The target was the FAD-linked sulfhydryl oxidase of African swine fever virus.

Target sequence: MLHWGPKFWRALHLYAIFFSDAPNWKEKYEAIQWILNFIESLPCTMCRHHAFSYLTKNPLTLNNSEDFQYWTFAFHNNVNKRLNKKIISWSEYKNIYEQSILKTIEYGKTDFIGAWSSL

Starting nanobody, numbered sequentially along its chain: EVQLVESGGGLVQPGGSLRLSCAASGFSFTRNDIIGWVRRAPGKGEELVAYIVPIIGYTDYADSVKGRFTISADISKNTAYLQMNSLRVEDTAVYYCAKGRLGGDEDFDHWGQGTLVTVSS

Computed backbone of the complex, before any changes:
């Protein structure tokens, strides 16, 4: 469980970060399909069920990258709140996650996404 | 056989409202199904005005109709709706309900016969 969580969260947040700031219809269709495939790739049945339930109750926001990032941030906090794990503010997400991406690219040790999804 | 049957078109004054319905049969909605409303005005090509992914509730709109039109679906009735408010003369068109799938080669692969909406004084 712990070894797969941070990788899945990293993939999700990075997809939203590199999403277009002015997406067309096709880019939005692709993001929806990517999210559905992401959910189906989660290794536990309960995880897949909860993620899909969240998606149906909280539709994706795909007007630009920042909207999509906010959706992934809110989803991650929702999962962590349910699991009694650390939650963060939006400003913490934006400042810390950008630094964590740089450290991850350099293979520096970053625990931000790991701490957000661990335990 | 997949069938889409539109209803709810008609003549309405500017500023008025109409609600279009699209009754689907021959399939049940899946996570990847898209239902869209496409309009064709005289002398113009097709314009996708709104679409919904019914199972996950995702909707999107053309800029020309944002804030005035609302797409929705009732999965139990296998039906999609387009609520059109604050109608303008330029909304005059034949409105087609269309079905497609995410990740398909075409945006839409099944079409209804269309319903005419006329906005005129």
């Amino acid at each position: 469980m712990l070894h797969w969580g941070p990788k899945f969260w990293r993939a999700l947040h990075l997809y939203a970060i590199f999403f277009s700031d002015a997406p067309n219809w096709k880019e939005k269709y692709e993001a929806i399909q990517w999210i559905l495939n992401f959910i189906e790739s989660l290794p536990c049945t309960m995880c897949r069920h909860h993620a899909f339930s969240y998606l149906t109750k909280n539709p994706l926001t795909l007007n630009n990258s920042e909207d999509f990032q906010y959706w992934t941030f809110a989803f991650h906090n929702n999962v962590n709140k349910r699991l009694n794990k650390k939650i963060i503010s939006w400003s913490e997400y934006k400042n810390i996650y950008e630094q964590s991406i740089l450290k991850t690219i350099e293979y520096g040790k970053t625990d931000f996404i790991g701490a957000w999804s661990s335990l | 056989e997949v069938q889409l049957v539109e209803s709810g078109g008609g003549l309405v004054q500017p500023g008025g409202s109409l609600r279009l319905s699209c009754a689907a049969s021959g399939f049940s909605f899946t996570r990847n199904d898209i239902i869209g409303w496409v309009r064709r005005a005289p002398g113009k090509g097709e314009e996708l005005v709104a679409y919904i992914v019914p199972i996950i509730g995702y909707t999107d709109y053309a800029d020309s109709v944002k804030g005035r039109f609302t797409i929705s679906a009732d999965i139990s009735k296998n039906t999609a709706y387009l609520q059109m408010n604050s109608l303008r003369v330029e909304d005059t068109a034949v409105y087609y309900c269309a079905k497609g799938r995410l990740g398909g080669d075409e945006d839409f692969d099944h079409w209804g016969q269309g319903t005419l909406v006329t906005v005129s004084s």

Every structure and binding outcome here came from prediction rather than measurement.

The first design swapped the binder's tyrosine 51 to valine and glycine 57 to phenylalanine, both in CDR2. The predicted consequence was strengthened binding. Val51 kept the tyrosine's contact with target Trp25 but gave up target Tyr29, which binder Ile34 now met. Gly57 had only grazed target Pro59, whereas Phe57 rested against target Thr56. Neither swap could be credited alone, and this design became the reference, the running best used for building and judging the next.

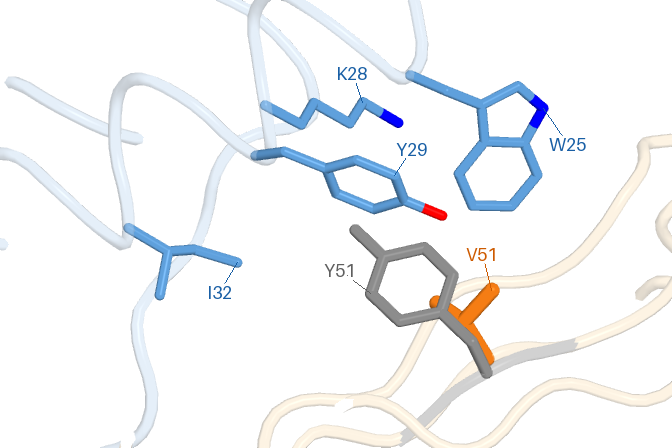
Tyrosine 51 (gray) to valine (orange), with target Trp25, Lys28, Tyr29 and Ile32 in blue. These views use one predicted model apiece and draw its polar contacts as dashes; the description keeps to bonds found in a majority of the models.

With isoleucine 56 to tyrosine applied in CDR2, predicted binding was greatly reduced. Ile56 had nestled against target Phe52 and Leu55, but the tyrosine design could not be placed reliably, leaving no new contacts to compare. Perhaps this hydrophobic patch could not accommodate a long ring with a polar tip. Isoleucine stayed.

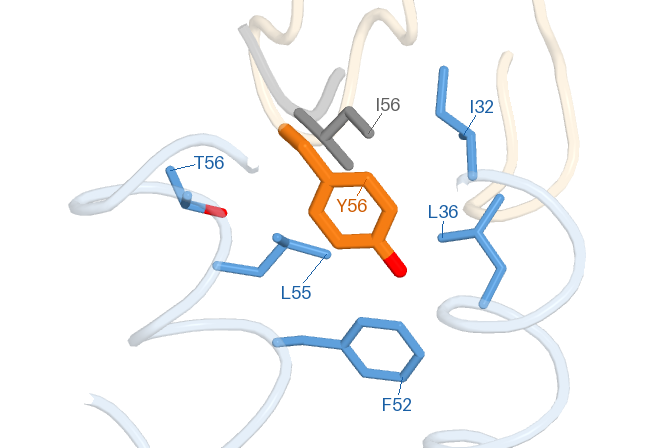
Isoleucine 56 to tyrosine, near target Ile32, Phe52 and Leu55.

Put simply, arginine 31 to leucine in CDR1 was predicted to make the binder stick less tightly. Arg31 had lain against target Leu36 and Phe52 and formed a salt bridge with target Glu40. Leucine kept only Phe52, which binder Ile56 no longer reached. The shorter, uncharged side chain apparently offered nothing to offset these losses, and the swap was dropped.

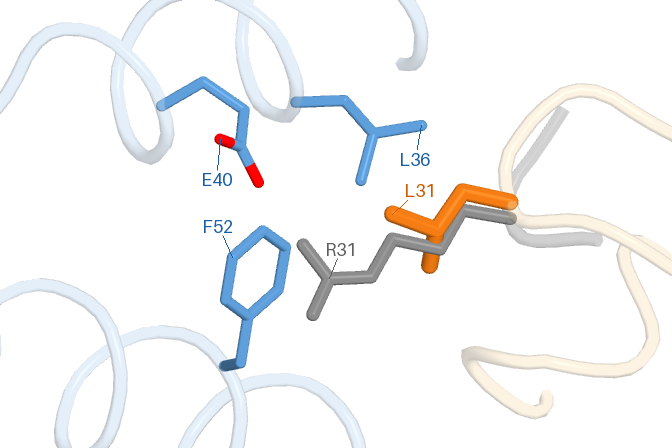
Arginine 31 to leucine, with target Leu36, Glu40 and Phe52.

Due to aspartate 107 to proline in CDR3, the modelled interaction was reinforced. Asp107 had merely brushed target Tyr29, while proline sat against both that ring and target Trp25, which plausibly suited a nonpolar neighbour better than a carboxylate. Binder Ile34 also gained target Trp25, binder Ile56 gained target Ile32, and binder Arg101 formed a backbone hydrogen bond to Tyr29. The improvement came even though binder Arg31 lost its salt bridge, and both it and Ile56 left target Phe52. This design became the reference.

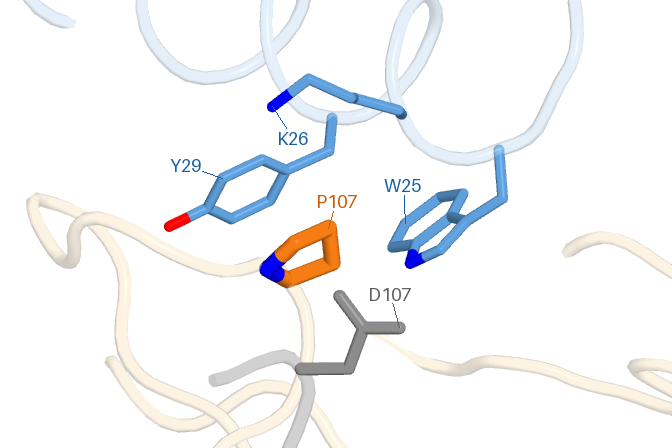
Aspartate 107 to proline, with target Trp25, Lys26 and Tyr29.

The computed consequence of arginine 101 to aspartate in CDR3 was greatly weakened binding. The backbone hydrogen bond to target Tyr29 disappeared, and aspartate found no lasting partner. Binder Ile34, Ile56 and Leu102 also lost their respective contacts with target Trp25, Ile32 and Leu36. A short, acidic side chain may have disturbed the loop's shape, so arginine was retained.

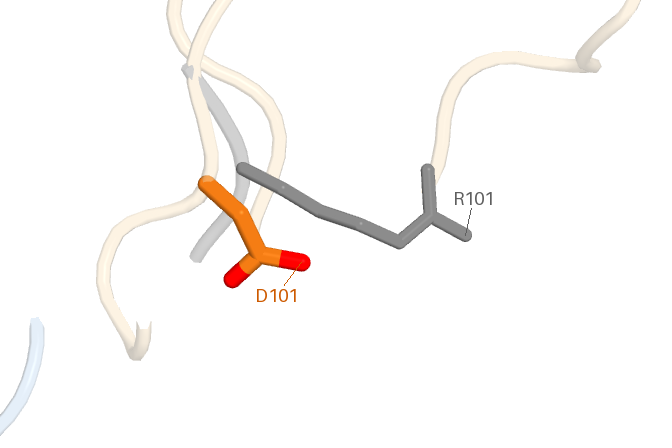
Arginine 101 to aspartate, with no target residue near enough to draw.

With valine 51 to tyrosine and proline 107 to aspartate applied together, expected binding fell sharply. Both swaps restored starting residues. Tyr51 regained target Tyr29, but Asp107 hardly reached that ring and lost target Trp25. The binder shifted, and its Arg101 lost the backbone bond to Tyr29. This fitted the earlier benefit of proline, although the share due to position 51 remained unresolved. The reference stood.

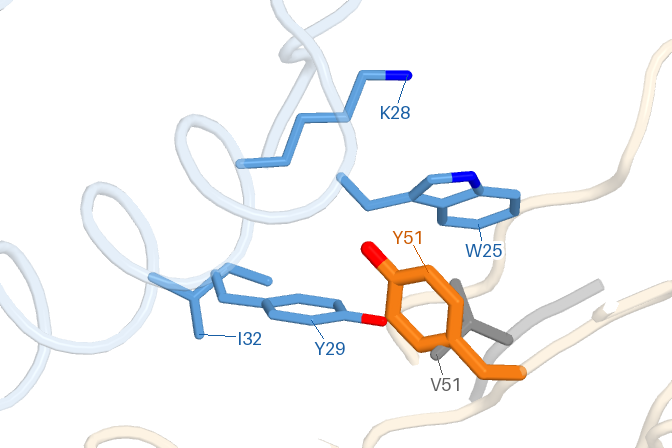
Valine 51 to tyrosine, with target Trp25, Lys28, Tyr29 and Ile32.

In plain terms, isoleucine 55 to phenylalanine in CDR2 loosened the binder's predicted grip. Either side chain touched target Phe52, so that contact did not explain the decline. Elsewhere, binder Ile34, Ile56 and Arg101 lost their links to target Trp25, Ile32 and Tyr29, respectively, suggesting that the larger ring unsettled the surrounding fit. Isoleucine was kept.

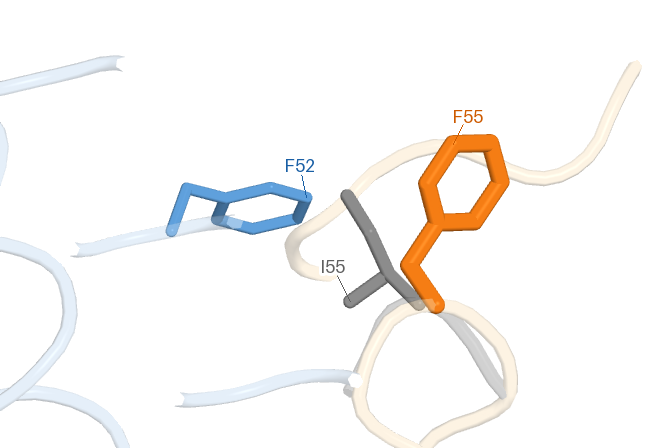
Isoleucine 55 to phenylalanine, beside target Phe52.

Due to glutamate 106 to isoleucine in CDR3, the computed interaction was undermined. A backbone hydrogen bond to target Tyr29 gave way to nonpolar contact with the same residue. The binder moved, separating its Ile55 from target Phe52 and its Ile56 from target Ile32. The local hydrophobic gain seemed to cost a better overall seating, and the swap was discarded.

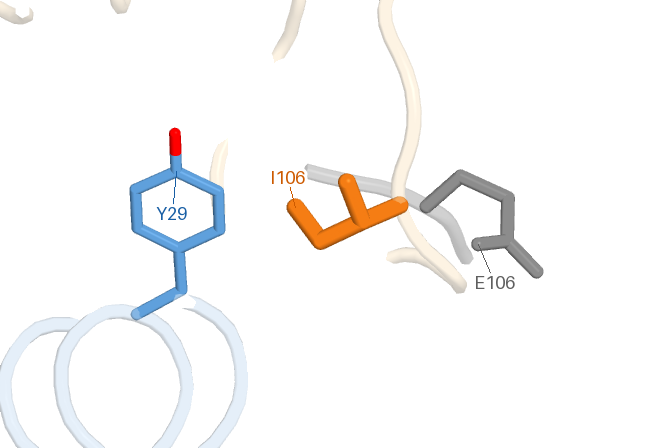
Glutamate 106 to isoleucine, beside target Tyr29.

The predicted consequence of phenylalanine 57 to serine in CDR2, paired with aspartate 105 to glutamate in CDR3, was roughly preserved binding. Serine replaced the ring's contact with target Thr56 by a hydrogen bond to that residue's backbone, and also met target Pro59. Asp105 had scarcely touched target Tyr29, and Glu105 held no steady contact. Serine's polar bond may have compensated for the missing ring, but the reference remained unchanged.

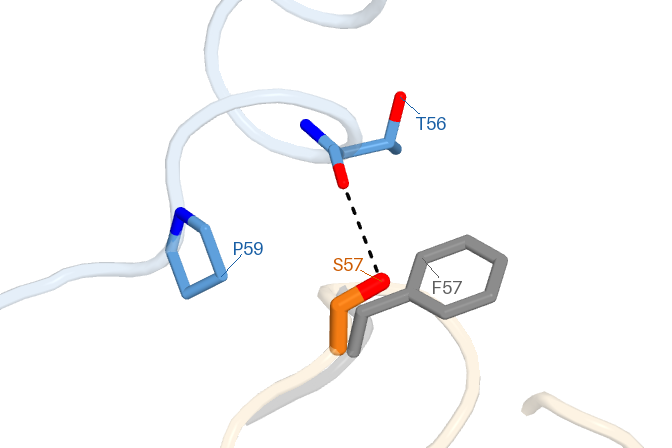
Phenylalanine 57 to serine, with target Thr56 and Pro59.

With isoleucine 55 to valine and isoleucine 56 to tyrosine applied in CDR2, modelled binding was severely reduced. The isoleucines had covered target Phe52, Ile32 and Leu55, and no dependable binding arrangement emerged without them. Tyrosine 56 had already produced this result alone, making it the likelier cause and leaving valine's effect unknown. Neither swap was kept.

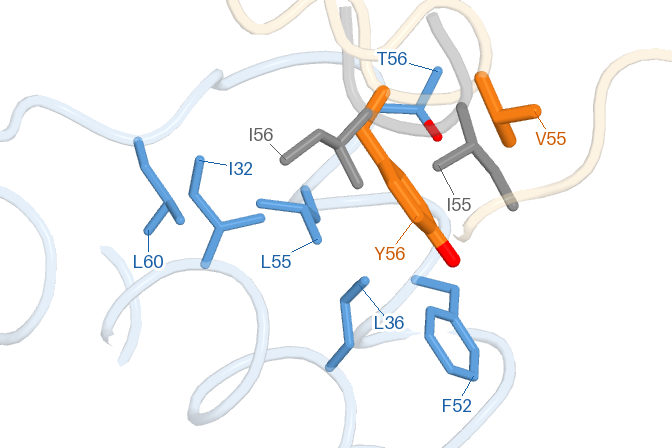
Isoleucine 55 to valine and isoleucine 56 to tyrosine, near target Ile32, Phe52 and Leu55.

Simply put, valine 53 to leucine in CDR2 with proline 107 to phenylalanine in CDR3 was predicted to leave the binder sticking about as before. Leu53 settled against target Ile32, which valine had only skimmed. Phe107 kept target Tyr29 but lost target Trp25, and binder Ile34 lost both. Gains and losses may have cancelled, and the reference held.

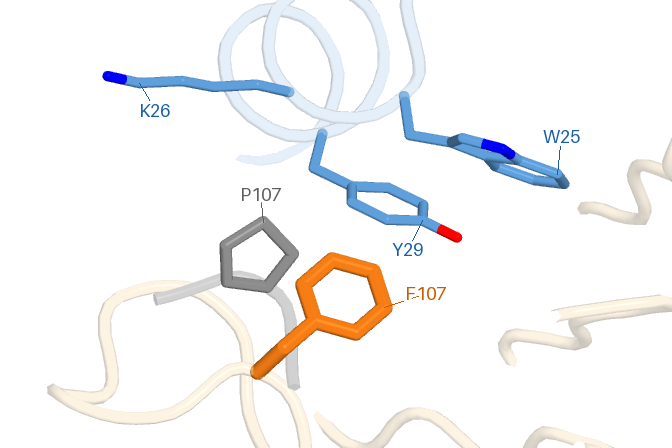
Proline 107 to phenylalanine, with target Trp25, Lys26 and Tyr29.

Owing to phenylalanine 57 to glycine in CDR2, the predicted interaction was weakened. Contact with target Thr56 vanished, leaving only a faint touch on target Pro59. This reversal isolated a swap from the first design and supported keeping Phe57. Since serine had been tolerated in a paired design, the position seemed to benefit from a side chain that reached Thr56, or from less flexibility than glycine allowed.

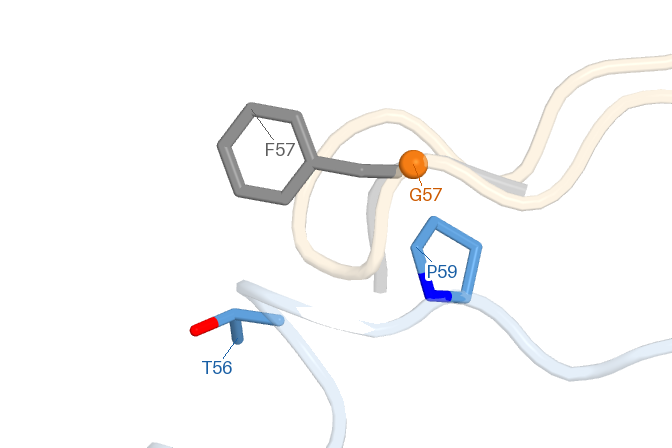
Phenylalanine 57 to glycine, with target Thr56 and Pro59.

The expected consequence of leucine 102 to histidine in CDR3 was weakened binding. Histidine kept leucine's contact with target Leu36 and added both contact and a hydrogen bond with target Gln33. However, binder Ile34 and Phe108 came away from target Trp25. Uncovering that large aromatic side chain may have outweighed the new polar bond, and leucine stayed.

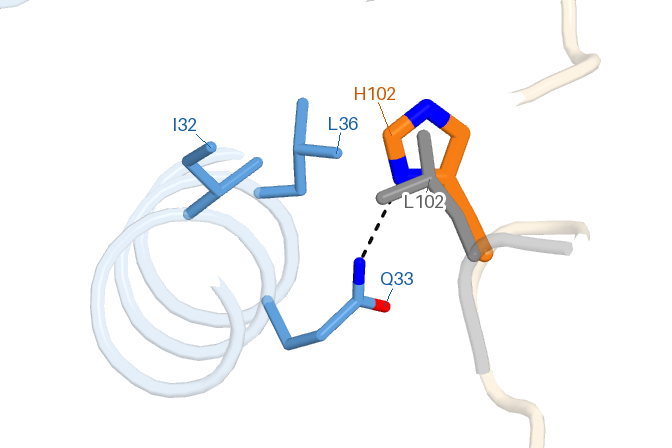
Leucine 102 to histidine, with target Ile32, Gln33 and Leu36.

With glycine 103 to phenylalanine applied in CDR3, predicted binding was enhanced. Glycine had made only glancing contact with target Tyr29 and Gln33. The new ring lay against Gln33 and Leu36 on the target helix, while binder Leu102 gained a backbone hydrogen bond to Gln33. Phenylalanine apparently filled available space without costing contacts elsewhere. This design became the reference.

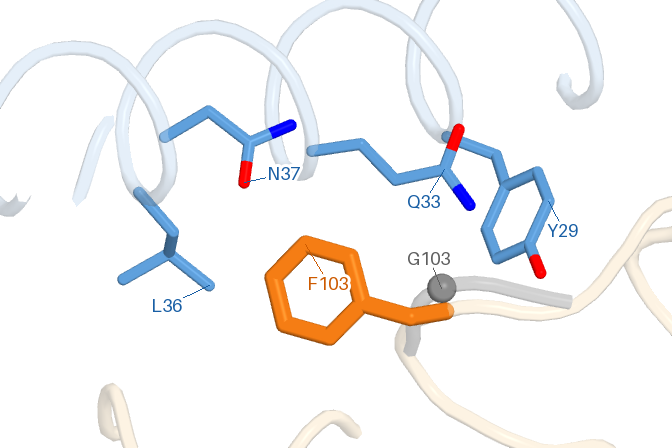
Glycine 103 to phenylalanine, with target Tyr29, Gln33, Leu36 and Asn37.

In short, phenylalanine 103 to methionine with aspartate 105 to leucine, both in CDR3, left the binder's predicted grip about the same. Methionine kept target Gln33 but not target Leu36. Leu105 lost aspartate's backbone hydrogen bond to target Lys26 and only brushed the surface. The contacts did not explain why these losses were tolerated, and neither swap was carried forward.

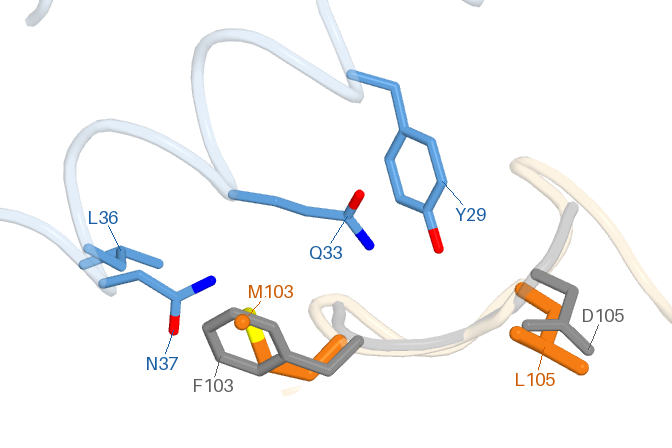
Phenylalanine 103 to methionine and aspartate 105 to leucine, near target Tyr29, Gln33 and Leu36.

After arginine 101 to methionine in CDR3, the modelled interaction was essentially undisturbed. Methionine preserved the backbone hydrogen bond to target Tyr29, while binder Leu102 gained such a bond and binder Glu106 lost one. Set beside the aspartate result, this suggested that position 101 needed no positive charge, only a side chain compatible with the loop's shape. The reference kept arginine.

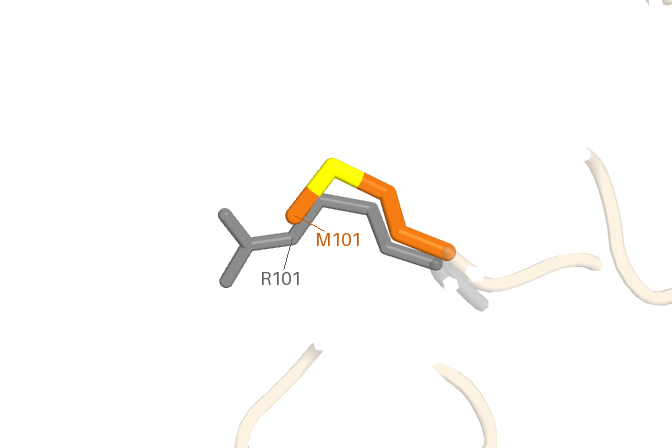
Arginine 101 to methionine, with no target residue close enough to show.

The best design overall combined tyrosine 51 to valine, glycine 57 to phenylalanine, glycine 103 to phenylalanine and aspartate 107 to proline. It was predicted to bind far better than the starting nanobody, with a confidently modelled interface.

Final sequence: EVQLVESGGGLVQPGGSLRLSCAASGFSFTRNDIIGWVRRAPGKGEELVAVIVPIIFYTDYADSVKGRFTISADISKNTAYLQMNSLRVEDTAVYYCAKGRLFGDEPFDHWGQGTLVTVSS

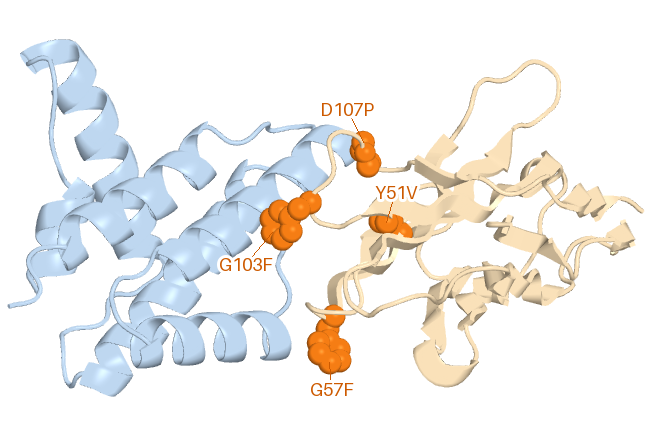
The whole final complex, with the target pale blue, the binder pale orange and side chains differing from the start as orange spheres.

The predictions favored nonpolar cover for target Trp25 and Tyr29, supplied by binder Ile34, Leu48, Val51, Tyr58, Pro107 and Phe108, with proline preferred over aspartate at 107. They also favored a CDR3 shaped for backbone hydrogen bonds, running from binder positions 101, 102 and 104 to 106 to target Lys26, Tyr29 and Gln33. In that loop, a long arginine or methionine suited 101, leucine suited 102, and a sizeable hydrophobic side chain suited 103.

In CDR2, they favored isoleucines at 55 and 56 against target Phe52, Ile32 and Leu55, and a side chain at 57 that reached target Thr56. Binder Tyr58 also met target Ile32, Leu60 and Leu62, and binder Asp60 formed a salt bridge with target Lys28, although neither position was varied.

The binder choices to avoid, according to the predictions, were above all tyrosine at 56 and aspartate at 101, followed by leucine at 31, phenylalanine at 55, glycine at 57, histidine at 102 and isoleucine at 106. Recovering the salt bridge from binder Arg31 to target Glu40 did not rescue designs that lost contacts around target Trp25 and Ile32, so the predictions favored additions that left this hydrophobic fit intact.